# Designing a helical minibinder for a phBC6A51-type homeodomain protein

The target, a homeodomain phBC6A51-type domain-containing protein from Clostridia, presents a long helical surface where nonpolar side chains lie among charged and polar ones. A binder must cover the former without stranding the latter. The starting design was a 77-residue minibinder with two helices. All structures and outcomes here were computed by modelling each complex, not measured.

Target: MARKRVFTEDLIAAFLEYDKISDIMRATGLSRNTVTRYRDDPQFQDILNQRRVQIIRRSVQKMQQSLTDCVNVLNRIINNDDISPQIRVNAIQIMMSQCKSWTETADLAERVEALERQSKEE

Starting binder: MDDEEAIRLLEDQAARLEQTIREAEGLIAMMKRSPGSPRSRRLIKALEKAVRKLKKGVAGLQKLIDEIREEARRRRR

Predicted complex (target, then binder):
């Protein structure tokens, strides 16, 4: 078993943001040979893949939170007798669309979680 | 709750959705510059679909805000 190597957050961020070796060199101040060694390091590639999945998971979680809050606000409009019935009907239609979006986001969250589990087993 | 409070709640929610969309779009752009495996590419596509759904949500909230404002103007006549 290879020993754990320490990879800095700045190094990881540079590889997540840039594809070209020259851009990574500029962002990190490292030589071409050093950047190439990190790129070709299987342990570093595993860390990059794990970070990509984590970033997607966090984004999906924020989407779910935003959709839940959106449904709660729409529900308050729907139940507000001071607002015209036609506007309240329109709000119901929007709320139903947002609930569908929430369900699709939950399915995406499950796919991301499965990928995180699979990655750790490899 | 009156019309002004309803508009404020909807505007706040639209702004929060827009912030979430901007953050997700930034992550998508970053991942497309270095997309990696076929699994990563499929996840990018799924995330793009989710962002399109959020954008439709923002458009719906904006339409609702406009309808409340139009109704309020009619009542003042």
């Amino acid at each position: 078993m290879a020993r754990k190597r320490v990879f800095t957050e700045d190094l990881i961020a540079a590889f997540l943001e840039y594809d070209k070796i020259s851009d990574i060199m500029r962002a990190t101040g490292l030589s071409r040979n050093t950047v190439t060694r990190y790129r070709d390091d299987p342990q570093f590639q595993d860390i990059l893949n794990q970070r990509r999945v984590q970033i997607i998971r966090r984004s999906v979680q924020k989407m779910q939170q935003s959709l839940t809050d959106c449904v709660n606000v729409l529900n308050r409009i729907i139940n507000n007798d001071d607002i015209s019935p036609q506007i309240r009907v329109n709000a119901i239609q929007i709320m139903m669309s947002q609930c569908k979006s929430w369900t699709e986001t939950a399915d995406l969250a499950e796919r991301v979680e499965a990928l995180e589990r699979q990655s750790k087993e490899e | 709750m009156d019309d002004e409070e309803a508009i404020r709640l909807l505007e706040d929610q639209a702004a929060r959705l827009e912030q979430t969309i901007r953050e997700a779009e930034g992550l998508i752009a970053m991942m497309k510059r270095s997309p990696g495996s076929p699994r990563s590419r499929r996840l990018i596509k799924a995330l793009e679909k989710a962002v399109r759904k959020l954008k439709k949500g923002v458009a719906g909230l904006q339409k609702l805000i406009d309808e409340i404002r139009e109704e309020a103007r009619r009542r003042r006549r």

## 1. L10Y and E23Q

This mutant seemed, in the prediction, to hurt binding badly. Binder Leu10 had rested against target Ile77. Tyrosine added contact with target Val73 and a hydrogen bond to Asn80, but binder Met1 lost its hold nearby, suggesting crowding. Binder Gln23, being uncharged, also gave up the salt bridge to target Lys62.

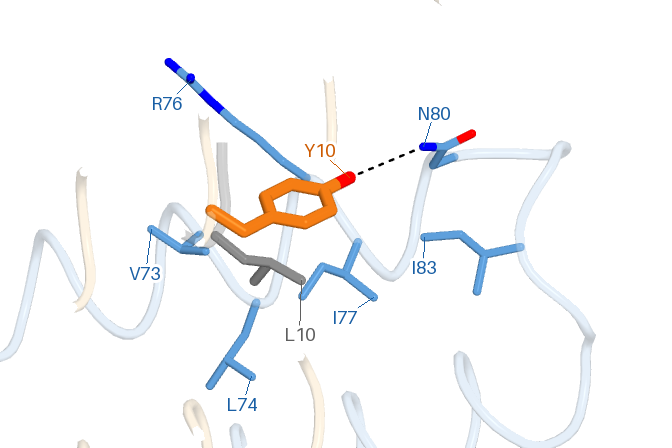
L10Y near target Val73, Ile77 and Asn80, with the old side chain gray, the new one orange and target residues blue. Each close-up shows one of several predicted models, with close polar atoms joined by dashes; the discussion ignores those that don't recur across predictions.

## 2. L54H and L61I

The predicted affinity was essentially unchanged, and the starting design stayed. On the binder's second helix, His54 kept leucine's contacts with target Met63 and Leu67, so some polarity appeared acceptable there. Binder Ile61 only grazed target Cys70 and Ile94, where leucine had lain against Cys70 and Leu74.

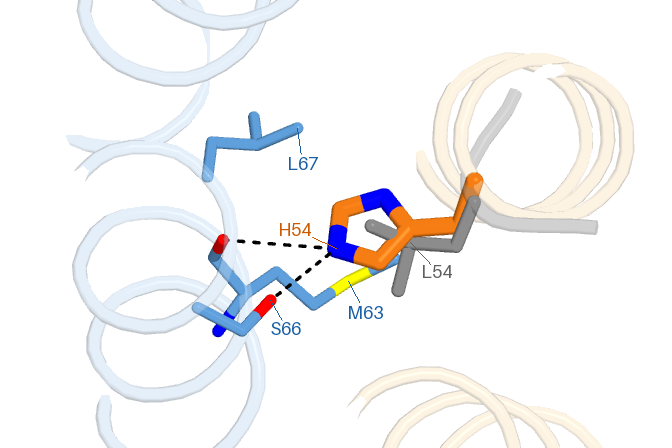
L54H beside target Met63, Ser66 and Leu67.

## 3. R33W and L47P

Carrying these substitutions, the binder was predicted to bind like the running best. Binder Trp33 lost arginine's hydrogen bond to the backbone of target Glu17. Binder Pro47 traded target Met63 for Ile56 and Val60, with no evident net cost despite proline's tendency to disrupt helices.

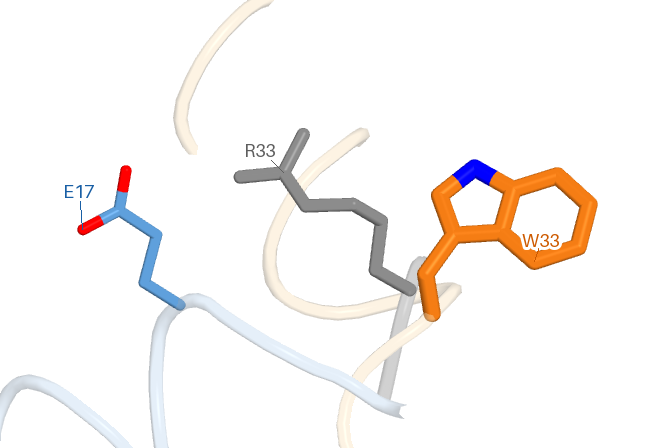
R33W beside target Glu17.

## 4. L10Q, R16Y and L54I

These substitutions may render the binder far less potent: the model could not place it reliably. Binder Leu10 had covered target Ile77, and Leu54 target Met63 and Leu67, while Arg16 was peripheral. Polar glutamine or β-branched isoleucine could have spoiled these nonpolar contacts, but neither was tested alone.

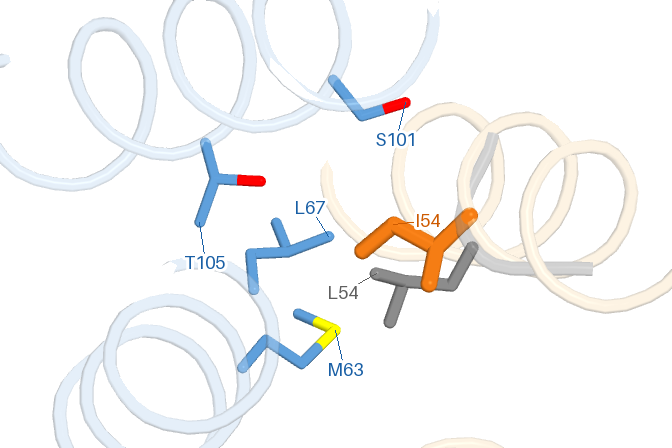
L54I among target Met63, Leu67, Ser101 and Thr105.

## 5. L64D and I68Y

In simulations, this mutant bound far less favorably than the running best, with no trustworthy binding geometry. Binder Leu64 had nestled among target Ile87, Asn90, Ala91 and Ile94, with binder Ile68 also against Ile87. Burying aspartate's charge there would plausibly be costly, although the bulkier Tyr68 may have contributed.

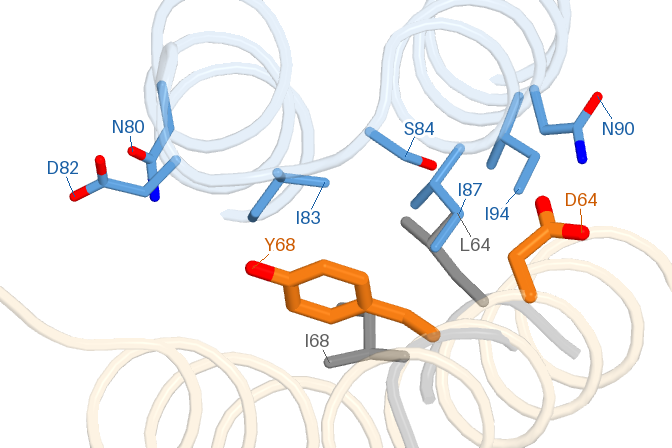
L64D and I68Y near target Ile87, Asn90 and Ile94, with the mutant overlaid on the earlier design's pose.

## 6. L9Y and L54F

This mutant was expected to bind much less tightly than the running best. Binder Tyr9 leaned on target Arg76, and Phe54 added target Ser101 to leucine's contacts. Meanwhile binder Met1 left target Asn80, and binder Lys53 lost its salt bridge to target Glu104. The larger rings may have displaced neighbors, though the contacts hardly explain so large a drop.

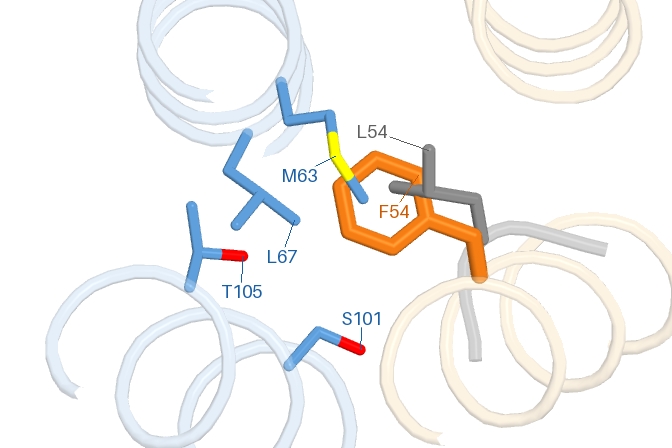
L54F among target Met63, Leu67, Ser101 and Thr105.

## 7. L10W and S34Q

Modelling suggested severe harm to binding and left the binder's placement uncertain. Binder Ser34, in the connecting loop, had hydrogen-bonded to target Arg52. Tryptophan may have been too large for Leu10's place against target Ile77. Tyrosine and glutamine there had also accompanied large losses, though always alongside other substitutions.

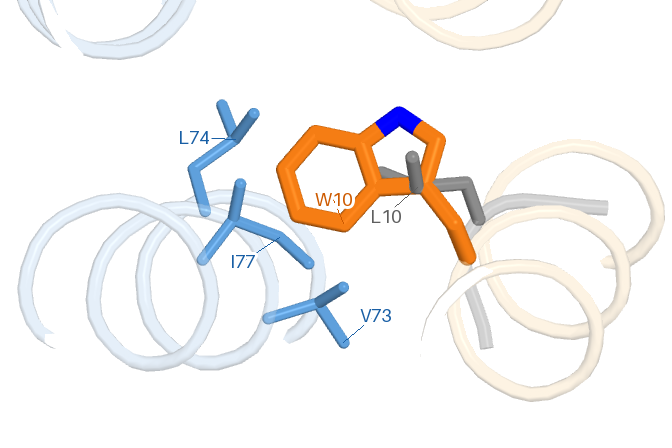
L10W near target Val73, Leu74 and Ile77, with the mutant overlaid on the earlier design's pose.

## 8. Q13S and R39A

This pair was predicted to enhance affinity and became the running best. Binder Ser13 gave up glutamine's hydrogen bond to the backbone of target Ser66. Binder Ala39 kept contact with target Leu115 but lost the salt bridge to Glu122. Smaller side chains perhaps let the helices settle better: binder Ala6 now reached target Ile77, Leu10 reached target Val73, and Arg16 paired with target Asp69.

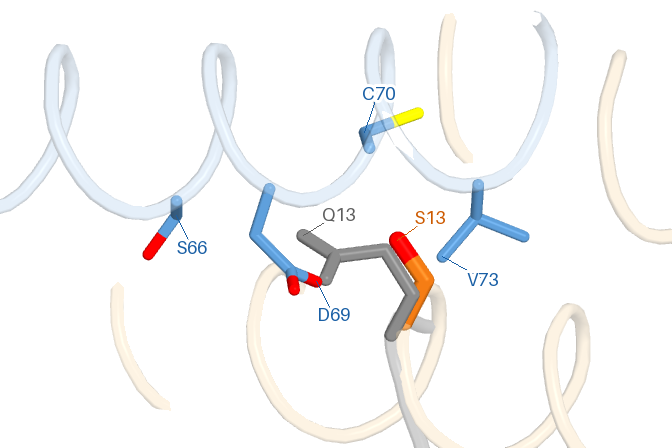
Q13S beside target Ser66, Asp69, Cys70 and Val73.

## 9. A50F and K53D

With these substitutions, the binder was predicted to bind better than the running best, and both were carried forward. Binder Ala50 had touched only target Met63. Phenylalanine also reached Leu67, Ser101, Thr105 and Leu108, apparently filling a largely nonpolar hollow. Binder Asp53 swapped lysine's salt bridge with target Glu104 for one with Lys100, while remaining close to Glu104's like charge.

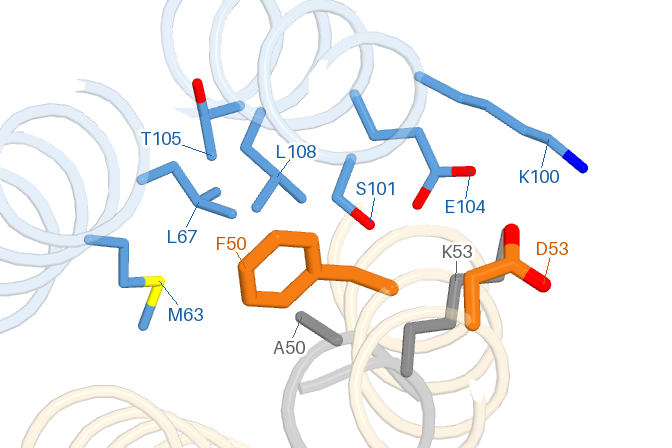
A50F and K53D among target Met63, Leu67, Lys100, Glu104 and Leu108.

## 10. L17H, T20N and S34G

This trio may make the binder more potent, according to the model, and it became the running best. Binder His17 retained leucine's contacts with target Ser66 and Leu67, dropped Cys70, and hydrogen-bonded to Gln98. Binder Asn20 stayed against target Met63 and bonded to Ser66. Binder Gly34, like serine, only skimmed target Arg52. Matching polar partners beside nonpolar surface plausibly explained the gain.

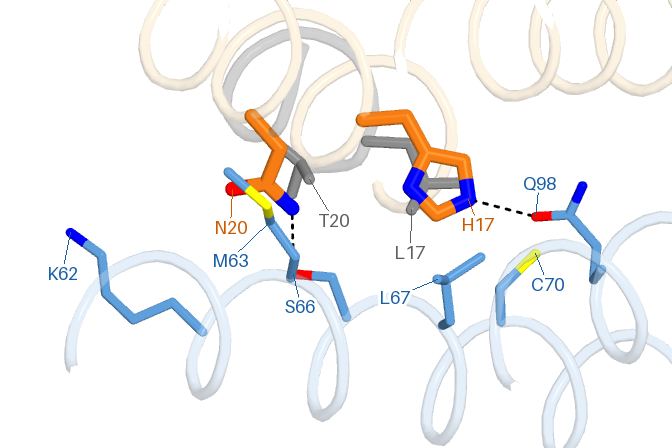
L17H and T20N near target Met63, Ser66, Leu67 and Gln98.

## 11. S13A, A39E and L43A

The simulated complex was far less favorable than that of the running best. Binder Leu43 had fitted against target Ile56, Arg111 and Val112, all contacts that alanine lost or weakened, making it the likeliest cause. Binder Ala13 still met target Cys70, while Glu39 kept target Leu115 but lost the backbone hydrogen bond to Gln118.

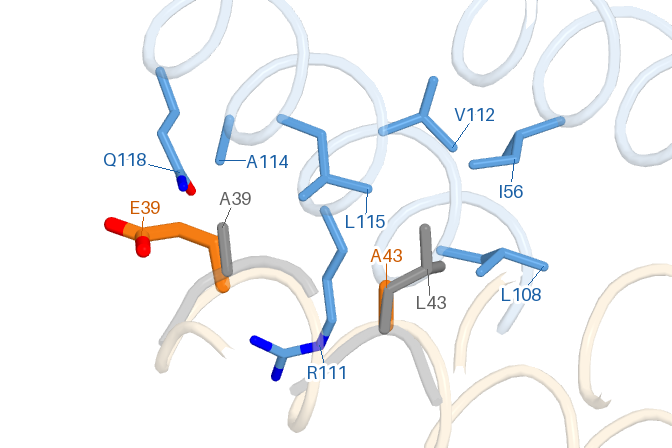
L43A and A39E near target Ile56, Arg111, Val112, Leu115 and Gln118.

## 12. M1L and E23G

By the prediction, this mutant should bind about as well as the running best, which was kept. Binder Leu1 reproduced methionine's contacts with target Arg76, Ile77 and Asn80. Binder Gly23 lost glutamate's bonds to target Ser59 and Lys62, suggesting that these were dispensable.

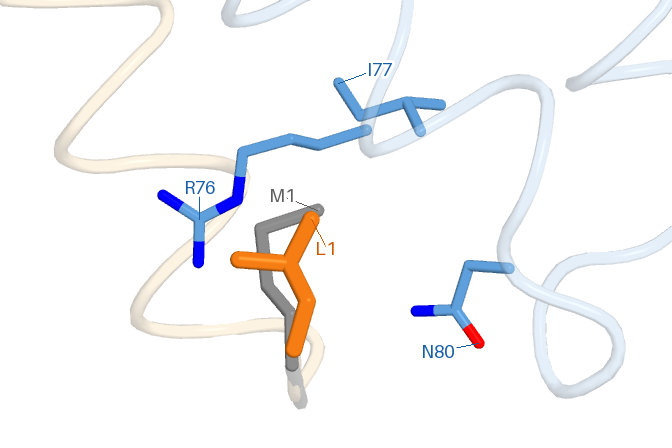
M1L beside target Arg76, Ile77 and Asn80.

## 13. M30L, F50A and L61I

This combination seemed to hurt predicted binding. Binder Ala50 kept only target Met63, vacating the hollow. Binder Leu30 shifted from target Arg52, Ile55 and Ile56 to Leu16, and Ile61 loosened from target Cys70 and Ile94. L61I had appeared in a neutral mutant, so positions 50 and 30 were the stronger suspects.

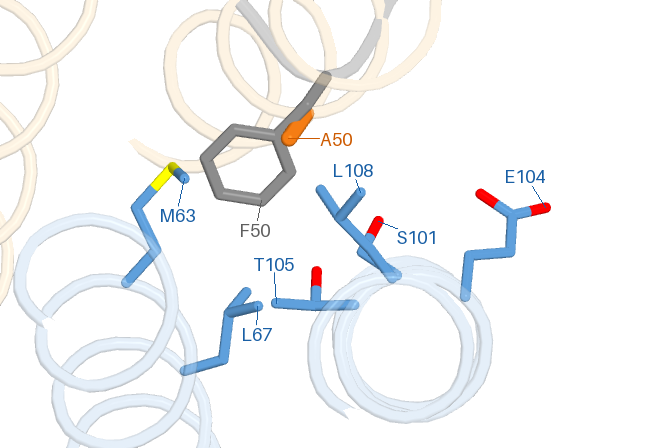
F50A among target Met63, Leu67, Ser101, Thr105 and Leu108.

## 14. A39E and K49R

The modelled effect on affinity was neutral, so neither was kept. Binder Glu39 preserved alanine's contacts with target Leu115 and Gln118 and added Ala114. Binder Arg49 formed a salt bridge with target Asp107 instead of Glu104. This tolerance of Glu39 strengthened the case against L43A in mutant 11.

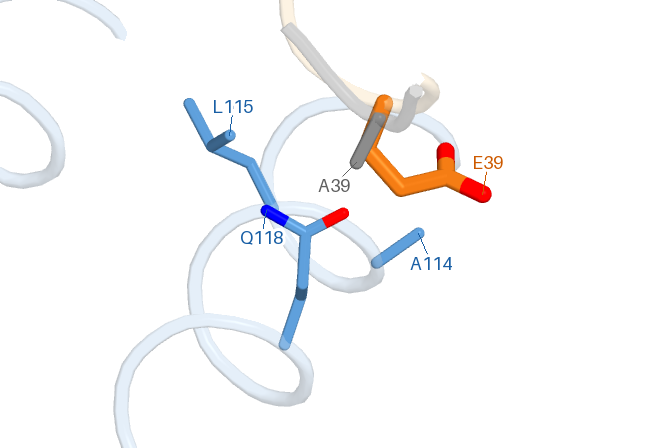
A39E beside target Ala114, Leu115 and Gln118.

## 15. P35V and A39P

Carrying this pair, the binder was predicted to bind worse than the running best. In its loop, Val35 gained contacts with target Phe15, Arg39 and Arg52. However, binder Pro39 lost target Leu115 and Gln118, and binder Ser37 lost its hydrogen bond to Gln118. Proline's constrained backbone may have reshaped the start of the second helix.

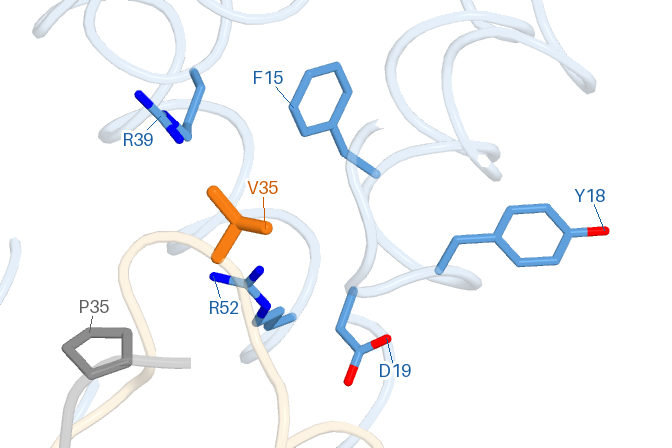
P35V near target Phe15, Arg39 and Arg52, with the old binder overlaid on the new pose.

## 16. L9F, P38A and G60E

These substitutions were predicted to leave the binder less potent. Binder Phe9 added target Arg76 to leucine's contact with Val73, but binder Glu5 lost its salt bridge to Arg76 and Leu10 left Val73. As with tyrosine, a ring here may have disturbed its neighbors. Binder Ala38 remained peripheral, while Glu60 met target Ile94 and bonded to Ser97, placing charge beside nonpolar surface.

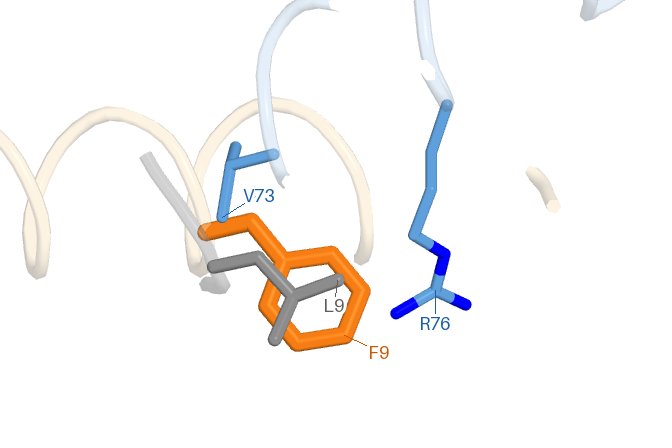
L9F beside target Val73 and Arg76.

## 17. L27I, K49G and F50L

In simulations, this mutant bound about as favorably as the running best and was not adopted. Binder Leu50 retained target Met63, Ser101 and Thr105, suggesting that a sizeable aliphatic group could replace the ring. Binder Ile27 kept target Ile56, exchanging Ser59 for Ile55. Binder Gly49 shed both attraction to target Glu104 and repulsion from Lys100.

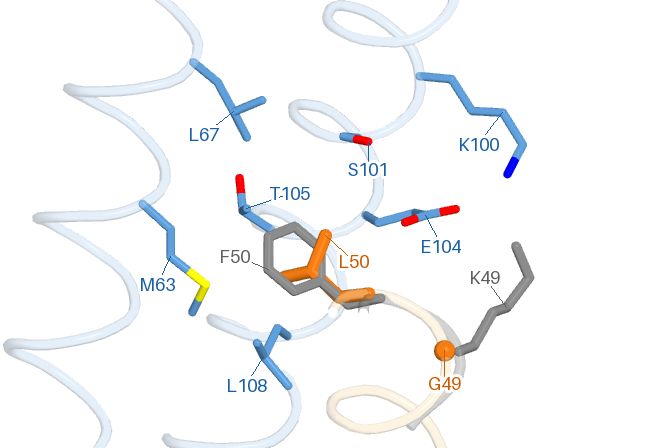
F50L and K49G near target Met63, Lys100, Ser101, Glu104 and Thr105.

## 18. P38K, L47F and L64Y

This mutant was expected to bind about as well as the running best, which stayed. Binder Tyr64 added target Leu74 and Ile87, hydrogen-bonding to the latter's backbone. Binder Phe47 extended from target Leu108 to Ile56, Val60 and Met63, while Lys38 stayed marginal. Losses elsewhere, including binder Leu61's contact with target Cys70, may have offset these gains.

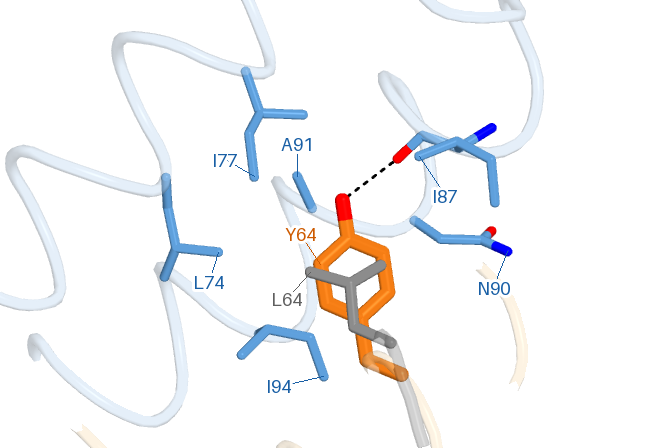
L64Y among target Leu74, Ile87, Asn90, Ala91 and Ile94.

## What the target wants from a binder

The best design was mutant 10, which combined Q13S, L17H, T20N, S34G, R39A, A50F and K53D. It had a confidently modelled interface and was predicted to bind far better than the start.

Final binder: MDDEEAIRLLEDSAARHEQNIREAEGLIAMMKRGPGSPASRRLIKALEKFVRDLKKGVAGLQKLIDEIREEARRRRR

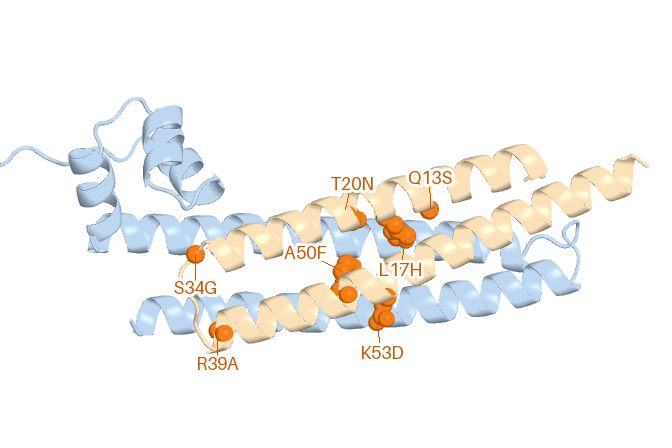
The final complex, with the target pale blue, the binder pale orange and side chains that differ from the start as orange spheres.

The predictions favor nonpolar anchors along both binder helices: Leu10 against target Val73 and Ile77, Leu43 against target Ile56 and Val112, phenylalanine or leucine at 50 against target Met63 and Thr105, and leucine or tyrosine at 64 against target Ala91 and Ile94. Between them, they favor a small residue at binder position 13, with His17 and Asn20 hydrogen-bonding to target Gln98 and Ser66. Binder salt bridges at positions 23 and 49 appeared optional.

The predictions argue against aromatics at binder positions 9 and 10, glutamine at 10, isoleucine or phenylalanine at 54, alanine at 43 or 50, proline at 39 and aspartate at 64. Every mutant combined substitutions, so these individual preferences remain inferences.